Q: What surface of the target does this nanobody cover?

A: The target is a putative divalent-cation tolerance protein from Dinoroseobacter. The covered patch combines a loop offering backbone groups and a glutamate with strands bearing aromatic and acidic side chains. All structures and binding effects here are computed, not measured.

Q: The target sequence is: MTEALAPETPLHLSVTCPDVETAKLLGRRALSARLVACANVLPGVSSLYWWQGTLCEDAEVLLSFKTLERHRTALAALIAQGHPYELPAITWIPVAMSDDLVAWITAETEG

The starting nanobody is: QVQLVESGGGLVQPGRSLRLSCAASGYTISDSSSAWYRQAPGKQRELVASIKSDGTTLYADSVKGRFTISRDNGKNTVYLQMNSLKPEDTAVYYCNVRRGTYWGQGTQVTVSS

Predicted structure:
């Protein structure tokens, strides 16, 4: 049985991007929309995956956010709309955080 | 075997237009997203425009309103119409399909007085 996450549950939400400028653009859009408290951009990702029987390798950039479950759907939609991939790999995990950090994330995403 | 061949680059004066073409063989361009990237000397490659399988288009802020990405499924070709060209648009332009899996060899665009 799958449990729904409480709206205040802290999340890391991430997506891989084709380049740093795309990742920064999406990061700025998410911050401006007050859907996230923080965007981290990590270059130097090597992505290996299967496509139609071929093993592919791409250089990518990881874009990661700190947010809450209540913003997840809107955040995922905003990222997908501005993402150049046909199916961007948007994923999220619940994460334990200190009360002070949750309070900061909550305050930055009020609006 | 998938091949992408870009064409249509050249030397033009500021304010002029160019149309780039990316002809695909061995791959049906309507099956996934296609994109144009560019790389200027000493800079990282950047996304210029993309078109998804459903026709949705995206543009970098620096080219929005001046460039138009399109495709002709009958010719299996992706286009980039570049209007009001500026010296800052000088770069090698690359066609890309299938999320970075297939790349063309690039076509040079030079915009100078």
């Amino acid at each position: 049985m799958t449990e729904a996450l409480a709206p205040e549950t802290p999340l890391h939400l991430s997506v891989t991007c084709p380049d740093v400028e795309t990742a920064k653009l999406l990061g700025r859009r998410a911050l401006s929309a007050r859907l996230v408290a923080c965007a981290n951009v990590l270059p130097g990702v090597s992505s290996l995956y299967w496509w139609q029987g071929t093993l592919c390798e791409d250089a990518e950039v990881l874009l990661s956010f700190k947010t809450l479950e209540r913003h997840r759907t809107a955040l995922a939609a905003l990222i997908a709309q501005g993402h150049p991939y046909e199916l961007p790999a948007i994923t999220w995990i619940p994460v334990a955080m200190s009360d002070d950090l949750v309070a900061w994330i909550t305050a930055e995403t009020e609006g | 075997q998938v091949q992408l061949v870009e064409s249509g680059g050249g030397l033009v004066q500021p304010g002029r237009s160019l149309r780039l073409s990316c002809a695909a063989s061995g791959y049906t361009i309507s099956d996934s997203s296609s994109a144009w990237y560019r790389q200027a000397p000493g800079k990282q490659r950047e996304l210029v425009a993309s078109i998804k399988s459903d026709g949705t288009t995206l543009y970098a802020d620096s080219v929005k309103g001046r460039f138009t990405i399109s495709r002709d499924n009958g010719k299996n070709t992706v286009y980039l119409q570049m209007n009001s060209l500026k010296p800052e648009d000088t770069a090698v332009y690359y066609c890309n399909v299938r999320r970075g899996t297939y790349w063309g060899q690039g076509t040079q665009v030079t915009v100078s007085s």

Both are numbered sequentially, without an antibody scheme. What does Leu58Phe in the nanobody's CDR2 do?

A: It ranks better and becomes the working design. The leucine lies against target Gly82, His83 and Pro84. Phenylalanine keeps Pro84 and reaches Thr22 and Leu25 on a target helix, where nonpolar surface probably suits the larger ring. Binder Ser50 also gains a hydrogen bond to the target's Pro84 backbone.

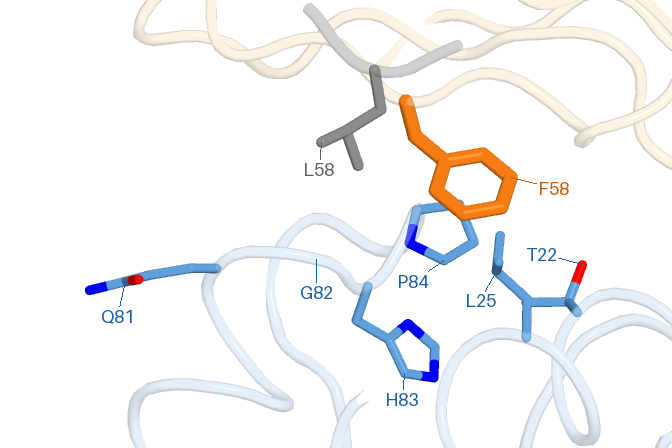
Leu58Phe near target Thr22, Leu25 and Pro84, with the old side chain gray, the new one orange and target residues blue. Each close-up shows one of several predicted models, with close polar atoms joined by dashes; a bond that most other predictions lack is treated as absent in the text.

Q: What about Lys52Ser, also in CDR2?

A: It ranks far worse. The lysine hydrogen-bonds to the backbone of target Ala80, His83 and Tyr85, whereas the variant has no reliable predicted placement. Serine is presumably too short to replace an amino group that can reach several carbonyls.

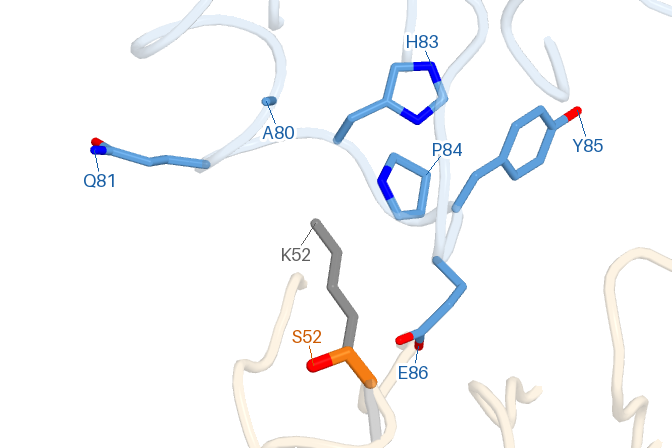
Lys52Ser laid onto the earlier design's pose, beside target Ala80, His83 and Tyr85.

Q: How does Ser53Tyr/Arg98His/Arg99Phe, spanning CDR2 and CDR3, fare?

A: It underperforms badly in silico. In the working design, Ser53 hydrogen-bonds to target Glu86, Arg98 rests on target Trp51, and Arg99 forms a salt bridge with target Glu60. The variant's modelled complex is uncertain, and no single mutation can be blamed.

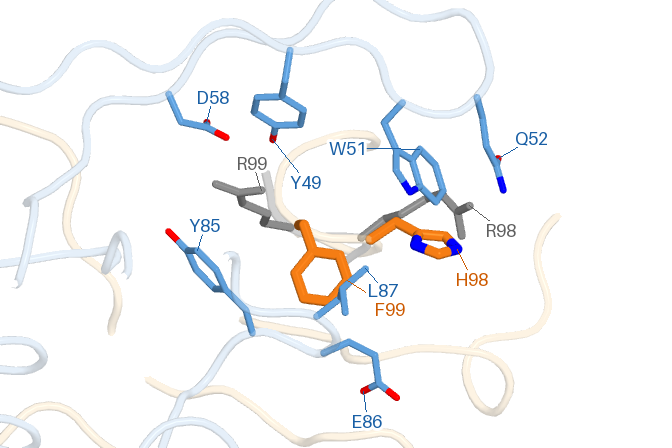
Arg99Phe and Arg98His near target Tyr49, Trp51 and Tyr85.

Q: And Arg99Tyr alone?

A: It is predicted to be tolerated, without a gain, so arginine stays. Tyrosine gives up the salt bridge to target Glu60 but settles against target Tyr49 and Trp51. Aromatic packing may compensate for the lost charge pair.

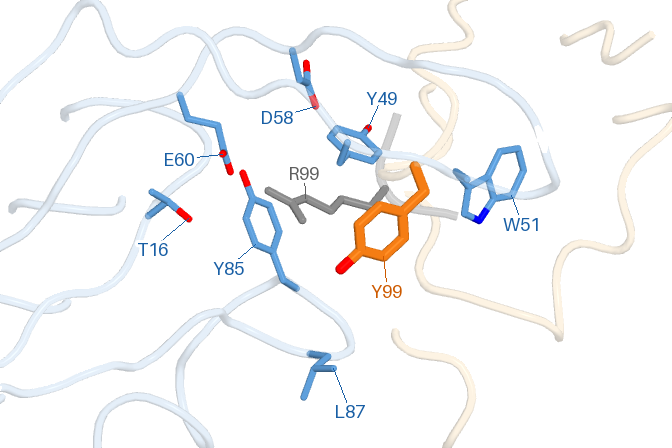
Arg99Tyr among target Tyr49, Trp51 and Glu60.

Q: What happens with Lys52Tyr?

A: The mutation is predicted to be severely damaging, and no dependable pose emerges. A large side chain thus fares poorly here just as a small one does, suggesting that the target loop's backbone favors lysine's flexible reach and charged tip.

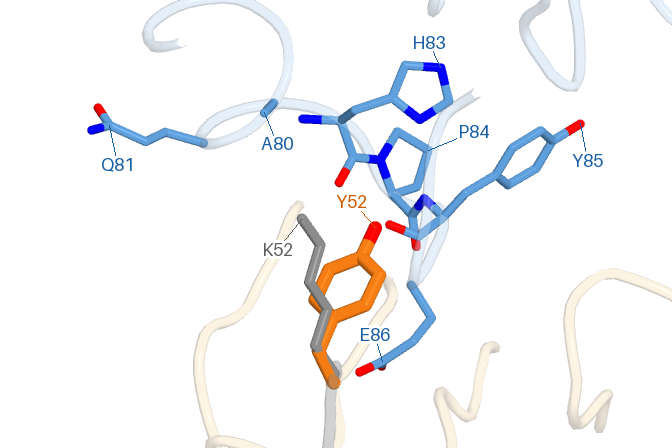
Lys52Tyr superposed on the earlier design's pose, near target Ala80, His83 and Tyr85.

Q: What does Ser32Leu in CDR1 do?

A: It ranks about the same and is not kept. Either side chain only grazes target Glu86, so leucine probably finds little surface to bury itself against.

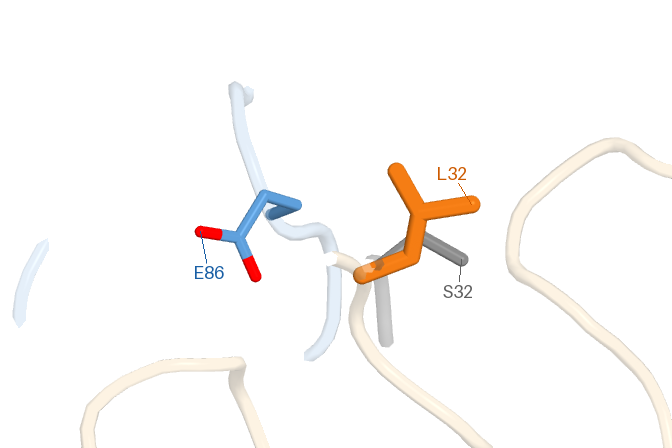
Ser32Leu beside target Glu86.

Q: How about Ser50Ile/Arg98Phe/Arg99Thr?

A: This variant ranks far worse. It removes a hydroxyl that bonds to the target's Pro84 backbone, along with the arginines that meet target Trp51 and Glu60. Those losses may add up, but the pose is too uncertain to show what the replacements do.

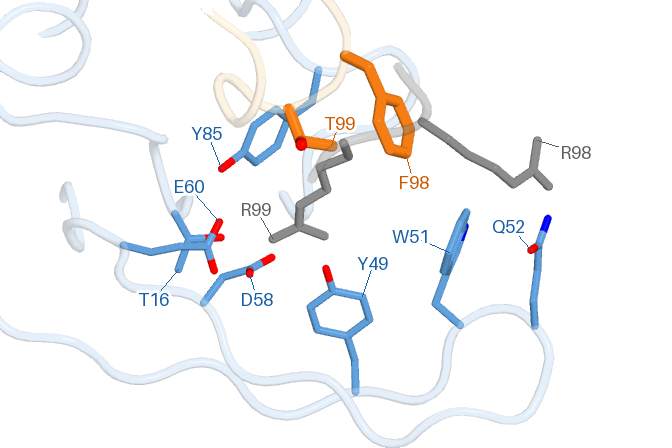
Arg99Thr and Arg98Phe near target Trp51, Glu60 and Tyr85.

Q: And Ser33Tyr/Lys52Arg/Ser53Ala, across CDR1 and CDR2?

A: It underperforms by a wide margin in silico, with no trustworthy arrangement of the two chains. All three positions face the target loop around Glu86. Alanine lacks serine's bonding hydroxyl, tyrosine adds bulk, and arginine keeps the charge in a different shape, but their effects cannot be separated.

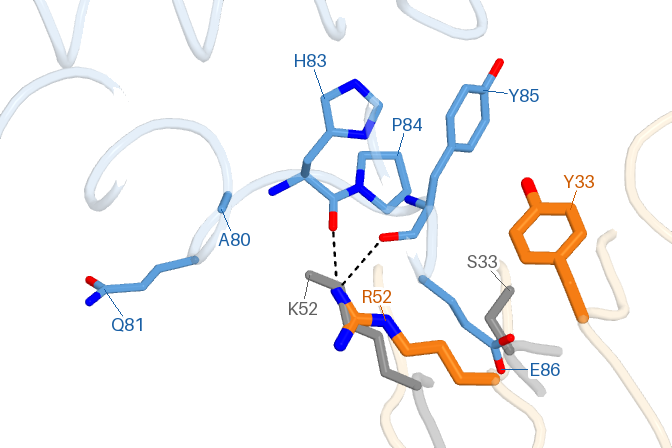
Lys52Arg and Ser33Tyr near target His83, Pro84 and Glu86.

Q: What comes of Gly100Gln in CDR3?

A: It is predicted to be advantageous and joins the working design. Glycine scarcely reaches target Asp58, while glutamine lies against it. A polar side chain plausibly fills space beside that acidic residue, outweighing losses that include binder Arg99's backbone hydrogen bond to target Tyr49.

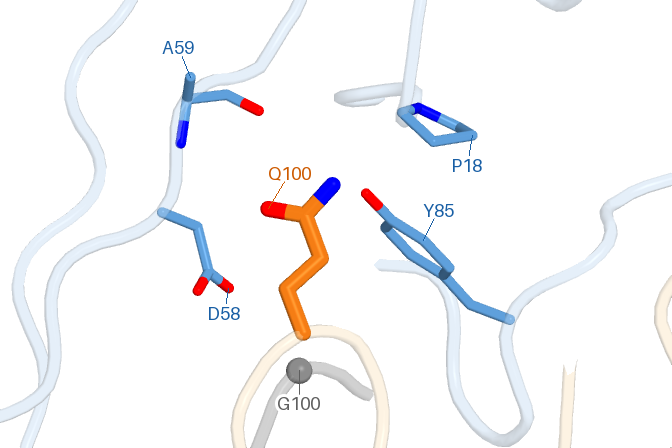
Gly100Gln beside target Pro18, Asp58, Ala59 and Tyr85.

Q: What about Arg98Met/Arg99Trp/Thr101Tyr in the same loop?

A: The combination ranks far worse. Beforehand, binder Arg99 pairs with target Asp58 and Glu60, Thr101 hydrogen-bonds to target Tyr49, and Arg98 leans on target Trp51. Bulky, uncharged replacements may suit this partly acidic surface poorly, though no credible pose is available to confirm that.

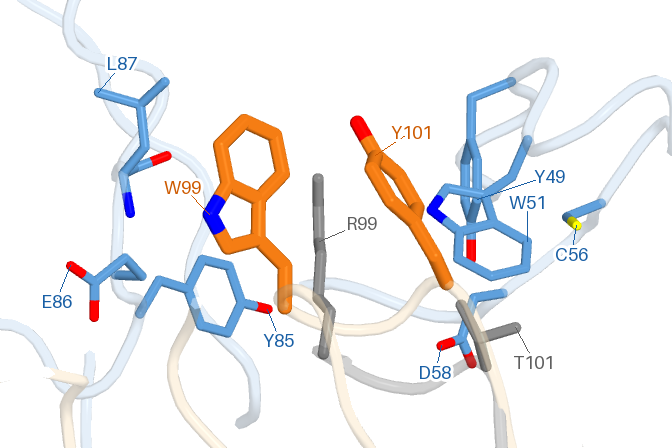
Arg99Trp and Thr101Tyr near target Tyr49, Trp51 and Asp58.

Q: How does Asp54Ser/Arg98Gly/Thr101His compare?

A: It greatly outperforms the working design in silico and replaces it. Histidine keeps threonine's hydrogen bond to target Tyr49 and contact with Trp51, and also reaches target Cys56. Glycine gives up most of arginine's contact with Trp51, while position 54 in CDR2 has no consistent partner before or after.

Elsewhere, binder Phe58 gains target Arg29 and Gly82, and the framework lets go of target Pro18 and Asp19. The nanobody may be settling differently, but the credit belongs to the three mutations together.

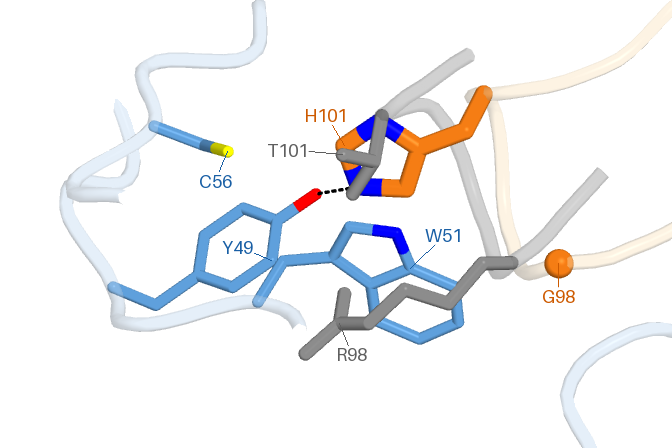
Thr101His and Arg98Gly beside target Tyr49, Trp51 and Cys56.

Q: What does Ser34Ala in CDR1 change?

A: The ranking is essentially unchanged, and serine stays. Neither residue makes lasting contact with the target, which probably explains the indifference.

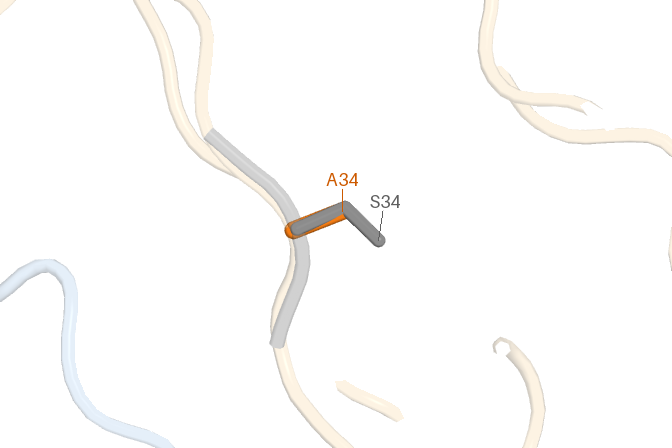
Ser34Ala, with no target residue close enough to draw.

Q: And Tyr102His in CDR3?

A: It is predicted to be tolerated, ranking about level, and is not adopted. Tyrosine hydrogen-bonds to target Trp51, whereas histidine only brushes it, so that bond seems to contribute little.

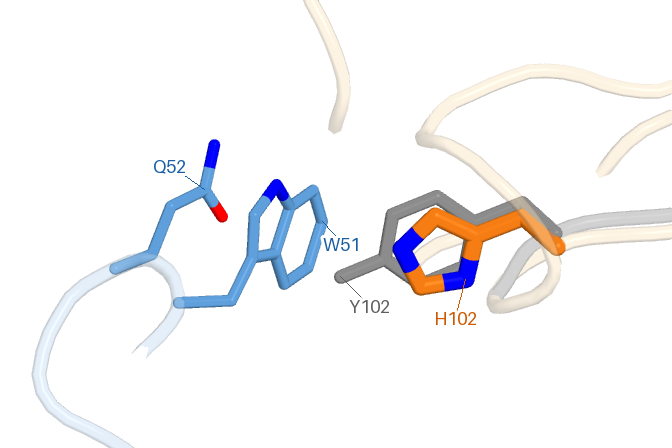
Tyr102His near target Trp51 and Gln52.

Q: What about Ser33Gly in CDR1?

A: It ranks worse. Serine holds target Glu86 through several hydrogen bonds and close packing, and glycine retains only a backbone bond. Binder Gln100 and His101 also lose hydrogen bonds to target Tyr85 and Tyr49, respectively, so the serine may help position the wider interface.

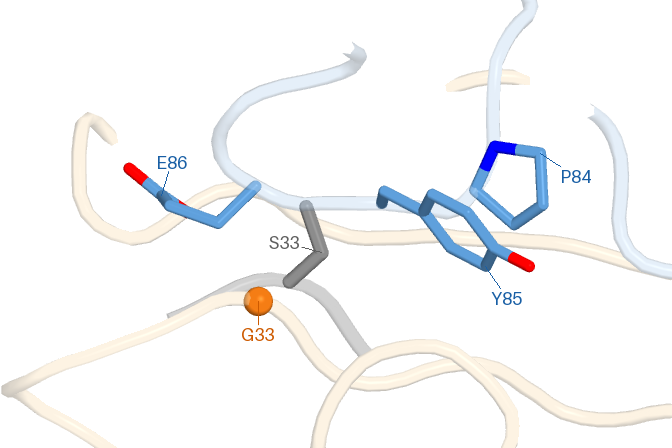
Ser33Gly beside target Pro84, Tyr85 and Glu86.

Q: How does Ser50Ala/Thr56Ser/Gly98Lys fare?

A: It is predicted to be strongly damaging. All three original residues touch the target only lightly. Alanine now rests on target Pro84, serine makes no steady contact, and lysine hardly meets target Trp51, which explains little. The cost may lie elsewhere: binder Ser33 loses its backbone bond to target Glu86, and binder Phe58 trades target Arg29 and Gly82 for Thr22.

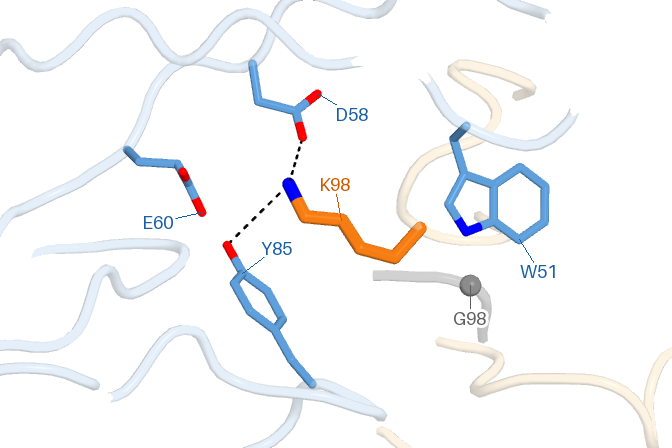
Gly98Lys near target Trp51, Asp58, Glu60 and Tyr85.

Q: What does His101Ser do?

A: It ranks far worse. Serine preserves the hydrogen bond to target Tyr49 and the contact with Trp51, but loses target Cys56. The bond alone therefore seems insufficient, and the histidine ring's broader packing probably matters.

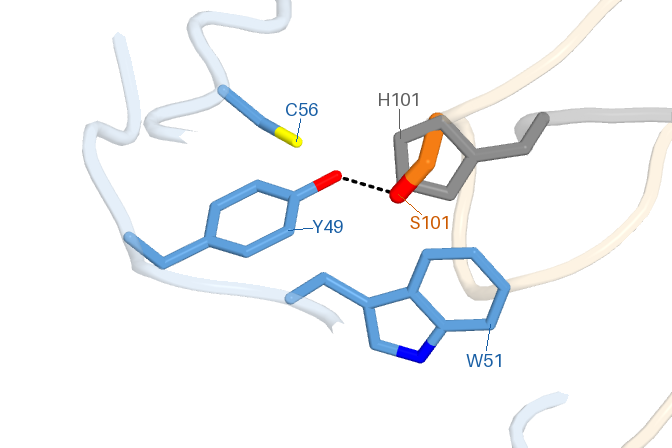
His101Ser beside target Tyr49, Trp51 and Cys56.

Q: And Ala35Ile/Lys52Trp/His101Arg, with one mutation in each CDR?

A: It underperforms heavily in silico and cannot be placed reliably. The alanine only skims target Pro84, but the lysine bonds to the target loop's backbone and the histidine fits against target Trp51 and Cys56. Losing those two is a likely cause, given their single mutations, although this variant isolates neither.

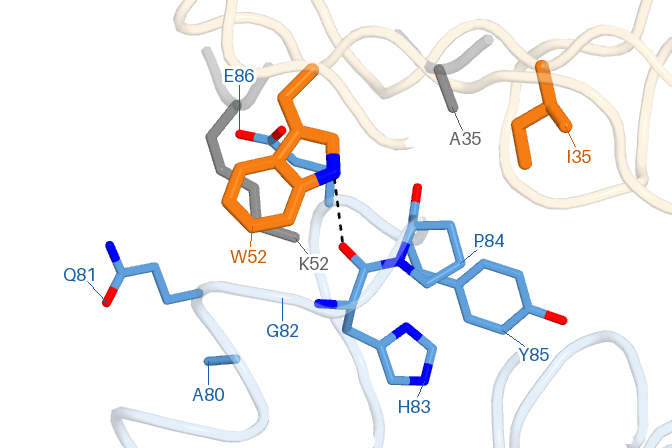
Lys52Trp and Ala35Ile near target Ala80, His83, Pro84 and Tyr85.

Q: Which design ranks best overall?

A: The one carrying Asp54Ser/Leu58Phe/Arg98Gly/Gly100Gln/Thr101His. It ranks far better than the start, and its interface is predicted with confidence.

Its sequence is: QVQLVESGGGLVQPGRSLRLSCAASGYTISDSSSAWYRQAPGKQRELVASIKSSGTTFYADSVKGRFTISRDNGKNTVYLQMNSLKPEDTAVYYCNVGRQHYWGQGTQVTVSS

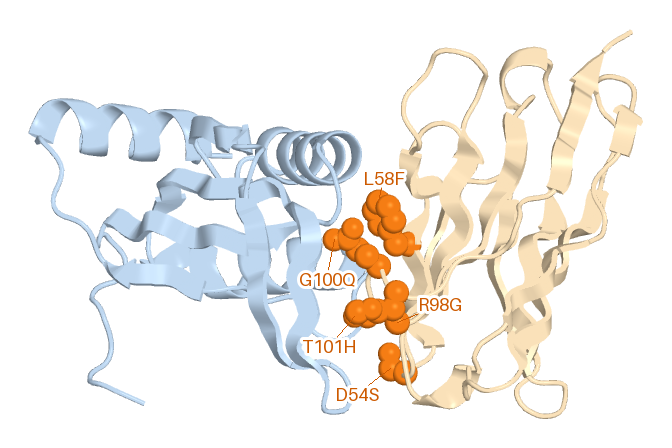
The whole final complex, with the target pale blue, the binder pale orange and side chains that differ from the start as orange spheres.

Q: What does this target want from a binder?

A: Along the target loop, the predictions favor well-placed polar groups: binder Lys52 for the backbone of target Ala80, His83 and Tyr85, and small hydroxyl side chains at 33 and 53 for target Glu86, though 53 is never changed alone. They also favor an aromatic ring at binder position 58, against target Leu25 and Arg29.

On the strands, they favor binder Gln100, which finally lies against target Asp58 and hydrogen-bonds to target Ala59 and Tyr85, and binder His101, which both bonds and packs around target Tyr49, Trp51 and Cys56. Binder position 99 accepts either arginine's salt bridge or tyrosine's packing, and 32, 34 and 102 tolerate the mutations tried.

The predictions argue against replacing binder Lys52, shrinking Ser33 or His101, or trading several polar contacts for bulky hydrophobic side chains at once.